Sequence changes in a helical minibinder against a MazG-like domain

The target was the NTP pyrophosphohydrolase MazG-like domain-containing protein from Bacteria.

Target sequence: MQERAAKVGFEWEKTEEVWKKVEEEVGELKRTLRTRNKKRREEEFGDFLFALVNYARFIDVNPENALRSTIEKFTRRFRYIEAELKKAGKDIHDSSLEEMDEHWNNAKRKGV

Starting design: MENSPSEFLERLKNRGDYGAFFRLEAFKVAAKFFDDEEKELLAEFFKEEFKEKYGDNPDADIVLRFFLYRFEKLKQ

The two are predicted to dock like this:
């Protein structure tokens, strides 16, 4: 019981420390946004992504599986949007972003 | 068969080409810490990087434009 609680407390402290690293990298990225140095900005964005991946491991999340799930969600919801527009005789390439957003929100409410 | 945004996303998934999409989602996280001008600069940076990778692919363009549209709404 005591060893278990101490281990959980240690893991939360490490997790918070890793999250602070994510926040640090966000600060570095912000400093590049007004520069003309695209390569530096890309490097700092990469450091931010790496910090996020490391954080995911500390909260017991597989980053690749999480990304796959998100892409599958977008794919399903875009299929819904495309189908609804087709029912209305519309091509998604000629549709407004506002109309697409309405269908996205409907898909979300329906558990798509 | 016509191409579509969902077919574009399905191809990215099947090839394991998650990098551009990961940057889109990470962009949303990073942007929560930024003011409106910083958000616009970051959005411009991502637009440029996305266009370099996918060129004038109309399905990729719709995915990007829709993502940025929802991002602008999230700041409100």

All structures and binding outcomes reported here were computed, not measured, so whether any of these designs binds remains unknown.

1. The first candidate carried A26M in helix 2, L41M in helix 3 and R70K in helix 4. In the starting design, Ala26 packed against target Phe45 and Phe48, and Leu41 against target Leu33 and Arg34. Arg70 formed a salt bridge with target Asp101, packed on Trp104 and hydrogen-bonded to Asn105, with the like charge of Lys108 nearby. Against the target, the A26M, L41M, R70K variant was predicted to perform worse than the parent sequence, which was kept. Met26 moved to target Leu49 and Leu52, Met41 held the old contacts, and Lys70 retained only the salt bridge. The lost arginine contacts may have contributed, but the three changes cannot be separated.

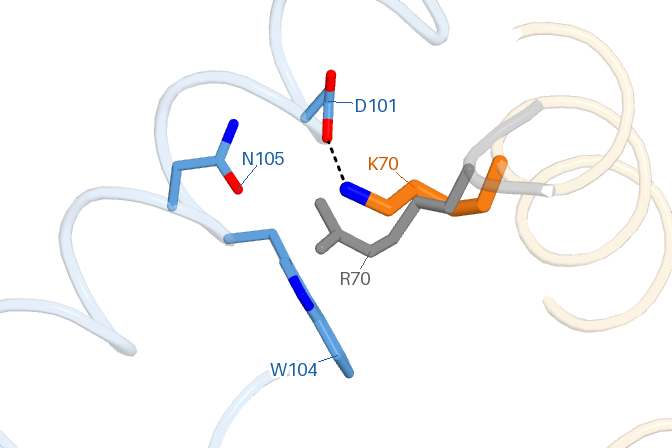
Close-up of R70K, with the old side chain in gray, the new one in orange and target residues Asp101, Trp104 and Asn105 in blue. Dashes in these pictures mark polar contacts in a single prediction; the text follows the consensus of the predictions, so the two can differ.

2. The next candidate combined N3Q in the loop before helix 1, A26K in helix 2 and D35H in the loop after helix 2. Asn3 made slight contact with target His93, Ala26 lay on target Phe45 and Phe48, and Asp35 came near target Arg34. Per the model, N3Q, A26K and D35H together probably lowered affinity for the target by a wide margin, and the parent sequence stood. Gln3 behaved like Asn3, Lys26 lay against target Leu49 and Leu52, and His35 had no lasting contact. A charged lysine among apolar side chains was a plausible, though not isolated, cause.

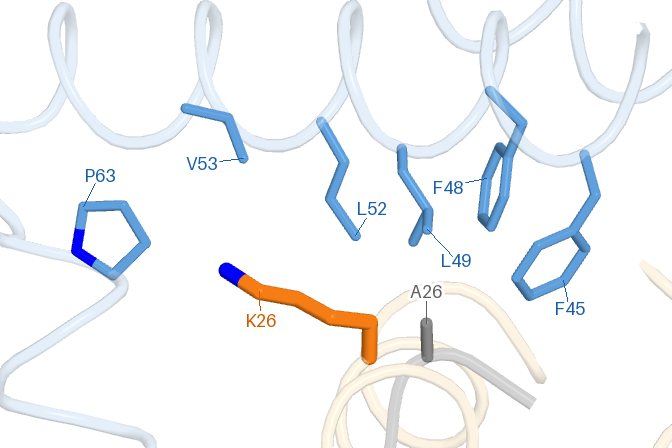
Close-up of A26K, with target residues Phe45, Phe48, Leu49, Leu52, Val53 and Pro63.

3. A single change, F21I, was made in helix 2, where Phe21 packed on target Thr70, Ile71 and Phe74. Variant F21I was annotated as affinity-enhancing, a clear predicted gain, and it became the parent sequence. Ile21 kept all three contacts, while the binder's Leu9 gained target Ile71 and its Phe22 gained target Leu52. The smaller apolar side chain probably still suited this largely apolar patch, which suggests that an aromatic ring was not needed there.

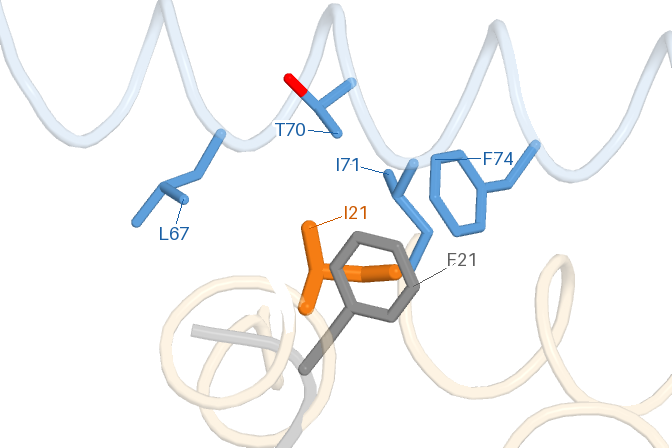
Close-up of F21I, with target residues Leu67, Thr70, Ile71 and Phe74.

4. Three changes followed: E25N and F33K in helix 2, and Y69V in helix 4. Glu25 packed on target Thr70. Phe33 packed on target Glu23 and Val26, and its backbone hydrogen-bonded to Lys30. Tyr69 covered target Leu97, Glu98 and Asp101. Against the target, the E25N, F33K, Y69V variant was predicted to perform far worse than the parent sequence, which was retained. Asn25 made only marginal contact, Lys33 gained a salt bridge with target Glu23 but lost Val26, and Val69 kept only Leu97. The loss of two aromatic side chains probably outweighed the new charge pair.

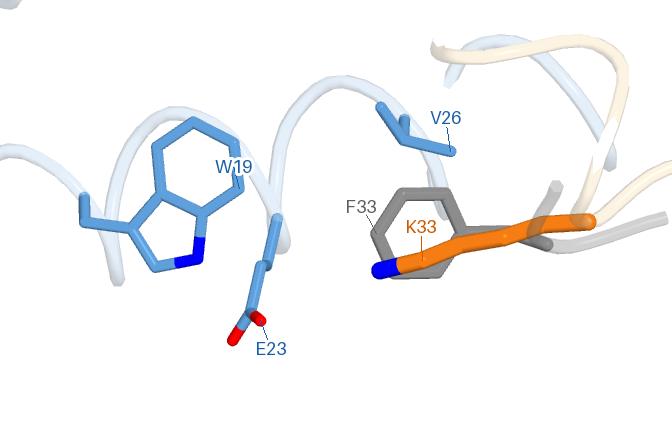
Close-up of F33K, with target residues Trp19, Glu23 and Val26.

5. This candidate carried L9A and E10R in helix 1 and L41H in helix 3. Leu9 packed on target Ile71, Phe74, Thr75 and Phe78, Glu10 formed a salt bridge with target Arg79, and Leu41 lay on target Leu33 and Arg34. Per the model, L9A, E10R and L41H together probably lowered affinity for the target severely, so none was carried forward. Ala9 reached only target Phe74, Arg10 sat beside the like-charged Arg79, and His41 kept only a slight contact with Arg34. Lost apolar surface and a reversed charge were both likely contributors.

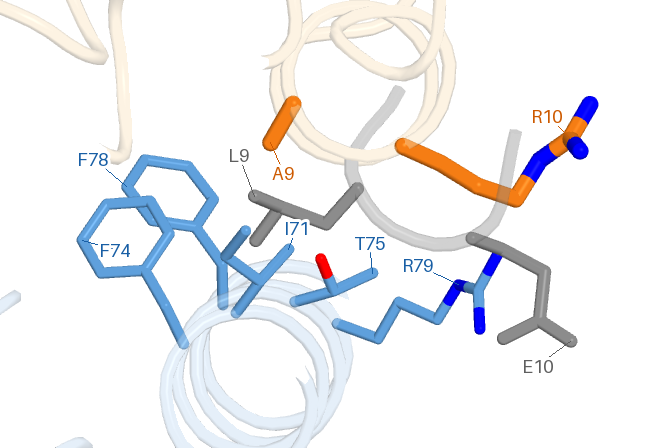
Close-up of L9A and E10R, with target residues Ile71, Phe74, Thr75, Phe78 and Arg79.

6. S6K and L9A in helix 1 were combined with F45S in helix 3. Ser6 packed on target Phe78 and Arg79 and hydrogen-bonded to Glu82 through both backbone and side chain. Leu9 packed on target Ile71, Phe74, Thr75 and Phe78, and the binder's Phe45 on target Arg41, Glu42 and Phe45. Variant S6K, L9A, F45S was annotated as strongly affinity-lowering, again a prediction, and the parent sequence was unchanged. Lys6 and Ala9 had no stable target contact, while Ser45 hydrogen-bonded to target Arg41. The loss of helix 1 contacts probably mattered, although the shares of the three changes are unknown.

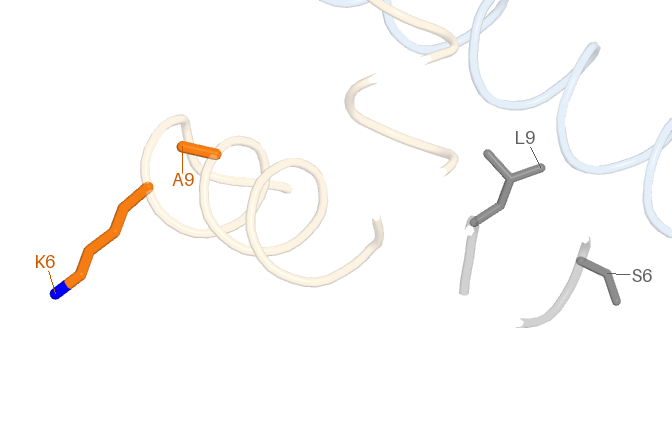
Close-up of S6K and L9A, with the old binder laid onto the new pose and no target residue close enough to be drawn.

7. The candidate joined K13N in helix 1, F22L in helix 2 and L41I in helix 3. Lys13 packed on target Ile71 and Glu72, Phe22 on target Leu49, Leu52, Val53 and Leu67, and Leu41 on target Leu33 and Arg34. Against the target, the K13N, F22L, L41I variant was predicted to perform worse than the parent sequence, which remained in place. Asn13 kept Ile71, Leu22 kept Leu49 and Leu67, and Ile41 kept Leu33. The combined loss of packing may have been responsible, but no single change could be blamed.

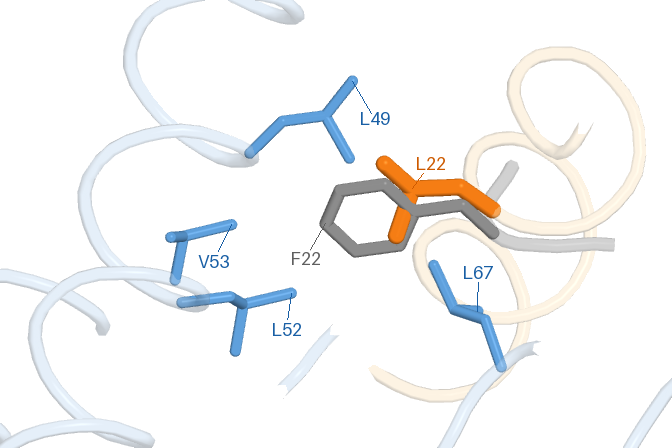
Close-up of F22L, with target residues Leu49, Leu52, Val53 and Leu67.

8. L12I in helix 1, E52T in helix 3 and F66N in helix 4 were tested together. Leu12 only grazed target Ile71. Glu52 formed a salt bridge with target Lys38 but lay near the like charge of Glu42, and Phe66 packed on target Phe78, Met100, Asp101 and Trp104. Per the model, L12I, E52T and F66N together probably lowered affinity for the target, and the parent sequence was kept. Ile12 and Thr52 made no lasting contact, and Asn66 retained only Phe78 and Met100. Polar asparagine was probably a poor substitute for an aromatic ring, though its effect was not isolated.

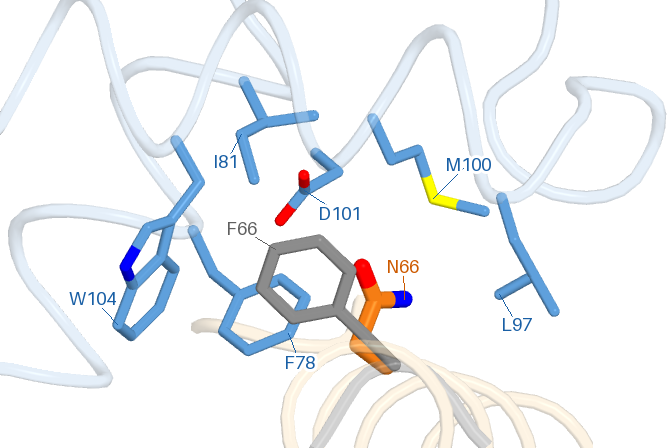
Close-up of F66N, with target residues Phe78, Ile81, Leu97, Met100, Asp101 and Trp104.

9. E38I was made alone in helix 3. Glu38 formed salt bridges with target Lys30 and Arg34 and also packed on Leu33. Variant E38I was annotated as affinity-lowering, with a large predicted loss, and was not carried forward. Ile38 packed on target Val26 and Lys30 instead. An uncharged side chain cannot pair with the two basic residues, which probably explains much of the loss.

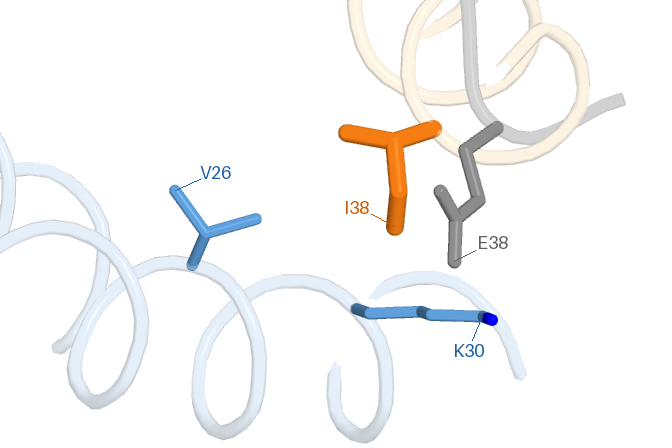
Close-up of E38I, with the old binder laid onto the new pose and target residues Val26 and Lys30.

10. F34L in the loop after helix 2, F46I in helix 3 and I62L in helix 4 came next. Phe34 packed on target Val26, Lys30 and Leu33, Phe46 had no stable target contact, and Ile62 packed on target Ile92, His93 and Met100. Against the target, the F34L, F46I, I62L variant was predicted to perform better than the parent sequence, by a clear margin, and all three changes were carried forward. Leu34 kept Lys30 and Leu33, Ile46 just reached target Phe45, and Leu62 kept all its contacts. These small shifts do not explain the gain or show which change produced it.

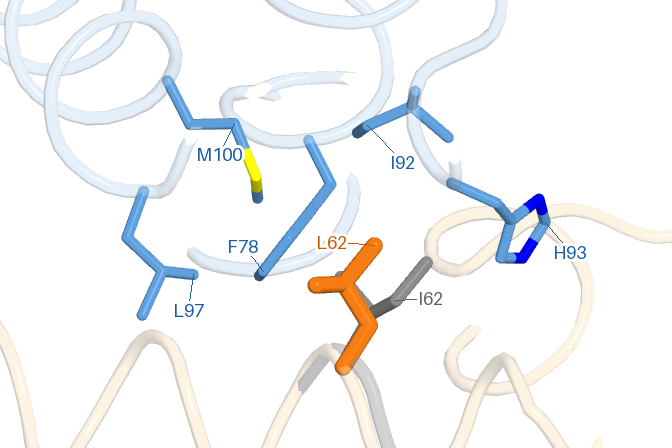
Close-up of I62L, with target residues Phe78, Ile92, His93, Leu97 and Met100.

11. E48D shortened an acidic side chain in helix 3, where Glu48 formed a salt bridge with target Lys38. Per the model, E48D probably did not alter affinity for the target appreciably, and the parent sequence was retained. Asp48 had no stable target contact, so this salt bridge was probably not essential.

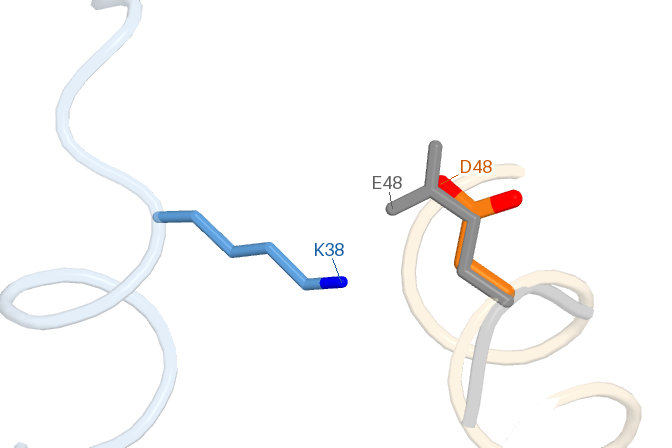
Close-up of E48D, with target residue Lys38.

12. K13D in helix 1 was combined with L64A and Y69W in helix 4. Lys13 packed on target Ile71 and Glu72, Leu64 had no stable target contact, and Tyr69 packed on target Leu97, Glu98 and Asp101. Variant K13D, L64A, Y69W was annotated as affinity-preserving, with about the same predicted binding, and the parent sequence stayed. Asp13 kept Ile71 despite the like charge of Glu72, Ala64 remained without contact, and Trp69 held all three of tyrosine's contacts. One large aromatic side chain probably replaced another adequately.

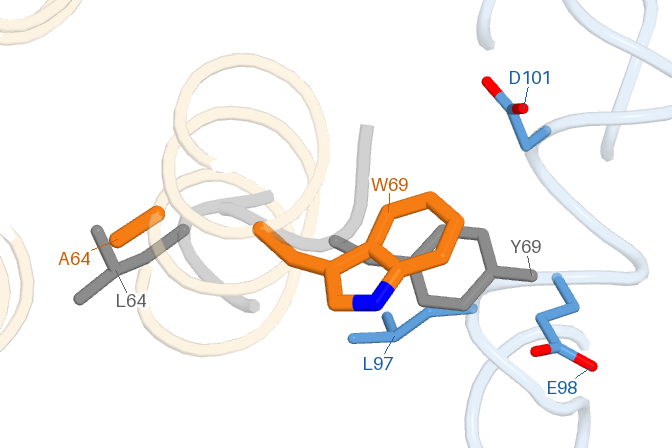
Close-up of Y69W and L64A, with target residues Leu97, Glu98 and Asp101.

13. F22L, L41I and Y69W were then combined in helices 2, 3 and 4. Phe22 packed on target Leu49, Leu52, Val53 and Leu67, Leu41 on Leu33 and Arg34, and Tyr69 on Leu97, Glu98 and Asp101. Against the target, the F22L, L41I, Y69W variant was predicted to perform on par with the parent sequence, which was kept. Leu22 lost only Leu52, Ile41 lost Arg34, and Trp69 lost nothing. The apolar or aromatic character of each position was preserved, which probably limited the effect.

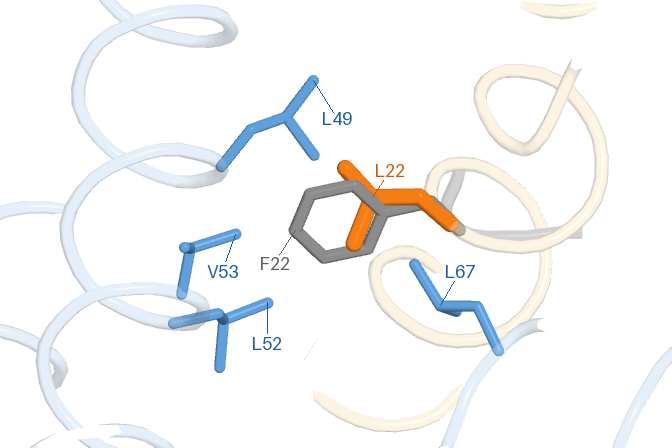
Close-up of F22L, with target residues Leu49, Leu52, Val53 and Leu67.

14. K13D was tested alone in helix 1, where Lys13 packed on target Ile71 and Glu72. Per the model, K13D probably did not alter affinity for the target to any clear degree, and the parent sequence was unchanged. Asp13 still packed on Ile71, now with a like charge near Glu72. That unfavorable pairing was apparently too weak to matter here.

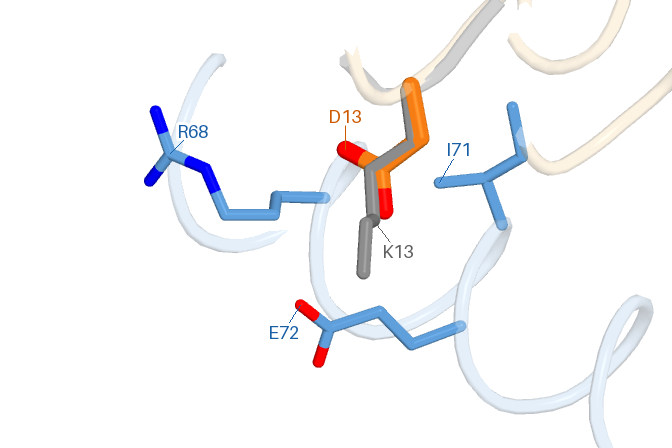
Close-up of K13D, with target residues Arg68, Ile71 and Glu72.

15. A26V in helix 2, E37D in helix 3 and R70F in helix 4 formed the next candidate. Ala26 packed on target Phe48, and Glu37 formed a salt bridge with target Arg34. Arg70 paired with target Asp101, packed on Trp104 and hydrogen-bonded to Asn105. Variant A26V, E37D, R70F was annotated as affinity-lowering, with a large predicted loss, and was set aside. Val26 gained target Phe45, Leu49 and Leu52, but Asp37 made only slight contact with Arg34, and Phe70 kept only Trp104. The lost polar and charged contacts probably outweighed the added packing.

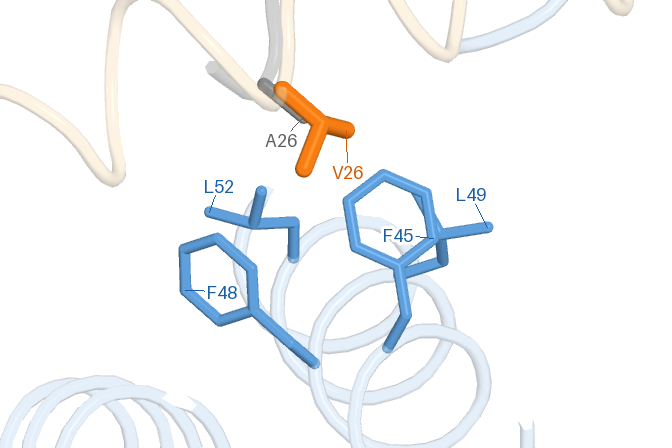
Close-up of A26V, with target residues Phe45, Phe48, Leu49 and Leu52.

16. R23M was a single change in helix 2, where Arg23 packed on target Phe45 and Leu49. Against the target, the R23M variant was predicted to perform on par with the parent sequence, which was retained. Met23 kept Phe45 but not Leu49. Arg23 had formed no salt bridge with the target, so its charge was probably dispensable.

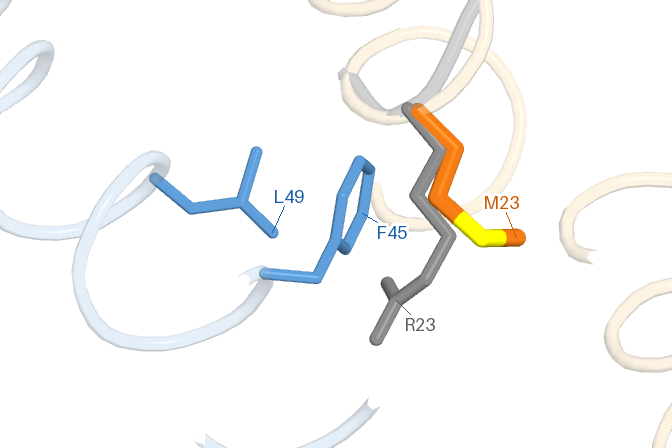
Close-up of R23M, with target residues Phe45 and Leu49.

17. Y18W replaced one aromatic residue with another in helix 2. Tyr18 packed on target Glu64, Leu67, Arg68 and Ile71 and hydrogen-bonded to Arg68. Per the model, Y18W probably did not alter affinity for the target noticeably, and the parent sequence stood. Trp18 kept all the packing and hydrogen-bonded to Glu64 instead, which probably balanced the loss.

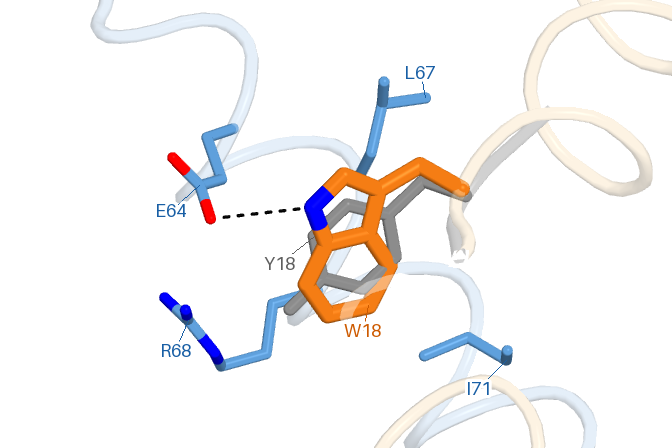
Close-up of Y18W, with target residues Glu64, Leu67, Arg68 and Ile71.

18. L9Q in helix 1, L42F in helix 3 and F66L in helix 4 were combined. Leu9 packed on target Ile71, Phe74, Thr75 and Phe78, and Leu42 on target Leu29, Leu33 and Phe45. Phe66 packed on target Phe78, Ile81, Leu97, Met100, Asp101 and Trp104. Variant L9Q, L42F, F66L was annotated as strongly affinity-lowering, also a prediction, and no change was adopted. Gln9 had no stable contact, Phe42 kept all of leucine's, and Leu66 retained only Phe78 and Met100. A polar residue at 9 and a smaller one at 66 were the likelier causes.

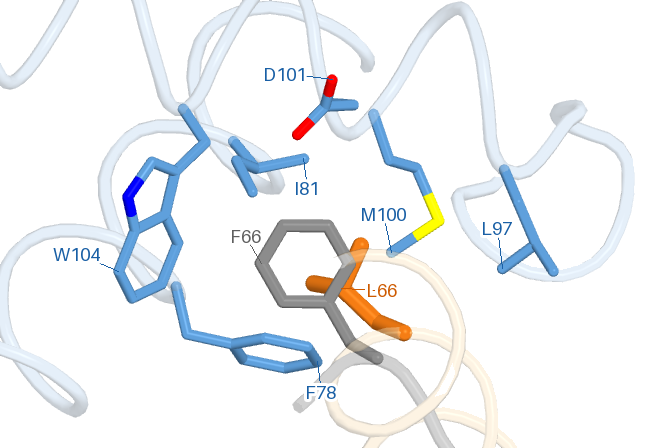
Close-up of F66L, with target residues Phe78, Ile81, Leu97, Met100, Asp101 and Trp104.

19. The last candidate carried L9I in helix 1, F33L in helix 2 and L62W in helix 4. Leu9 packed on target Ile71, Phe74, Thr75 and Phe78. Phe33 packed on target Glu23 and Val26, with a backbone hydrogen bond to Lys30, and Leu62 lay on target Ile92, His93 and Met100. Against the target, the L9I, F33L, L62W variant was predicted to perform worse than the parent sequence, which was kept. Ile9 retained only Phe74 and Phe78, Leu33 lost the backbone hydrogen bond, and Trp62 added Ser95. The larger residue at 62 evidently did not compensate, but the cause was not isolated.

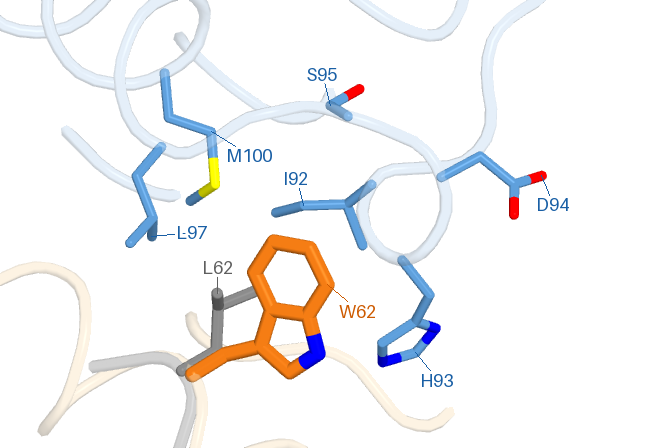
Close-up of L62W, with target residues Ile92, His93, Asp94, Ser95, Leu97 and Met100.

The best design overall was therefore the parent sequence from candidate 10, which combined F21I, F34L, F46I and I62L. It was predicted to bind far better than the starting design.

Final design: MENSPSEFLERLKNRGDYGAIFRLEAFKVAAKFLDDEEKELLAEFIKEEFKEKYGDNPDADLVLRFFLYRFEKLKQ

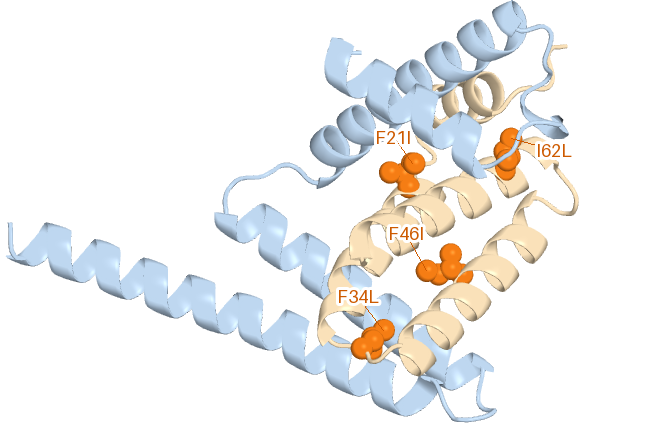
The whole final complex, with the target in pale blue, the binder in pale orange and the side chains that differ from the start as orange spheres.

For this target, the predictions favored a binder with an apolar core and well-placed charges at its edges. In helix 1, leucine at position 9 appeared valuable against target Ile71, Phe74, Thr75 and Phe78: alanine, glutamine and isoleucine all occurred in weaker candidates, though always with other changes. In helix 2, isoleucine at 21 was favored over phenylalanine, the clearest single gain. Position 26 seemed best left as small alanine, since methionine, lysine and valine all appeared in losing combinations. In helix 4, phenylalanine at 66 looked important, with the same caution, and position 69 accepted tryptophan in place of tyrosine.

Among the charged positions, glutamate at 38 had the strongest support, because its replacement alone was costly beside target Lys30 and Arg34. Arginine at 70, facing target Asp101, Trp104 and Asn105, was probably worth keeping, although it was never tested alone. Positions 13, 18, 23 and 48 tolerated the single changes K13D, Y18W, R23M and E48D, so they offer some freedom.

The predictions advised against removing the acidic side chain at 38, and more tentatively against polar residues at 9 or 66, lysine at 26, or a positive charge at 10 beside target Arg79. The gain from F34L, F46I and I62L belongs to the set, and separate tests would be needed to divide it.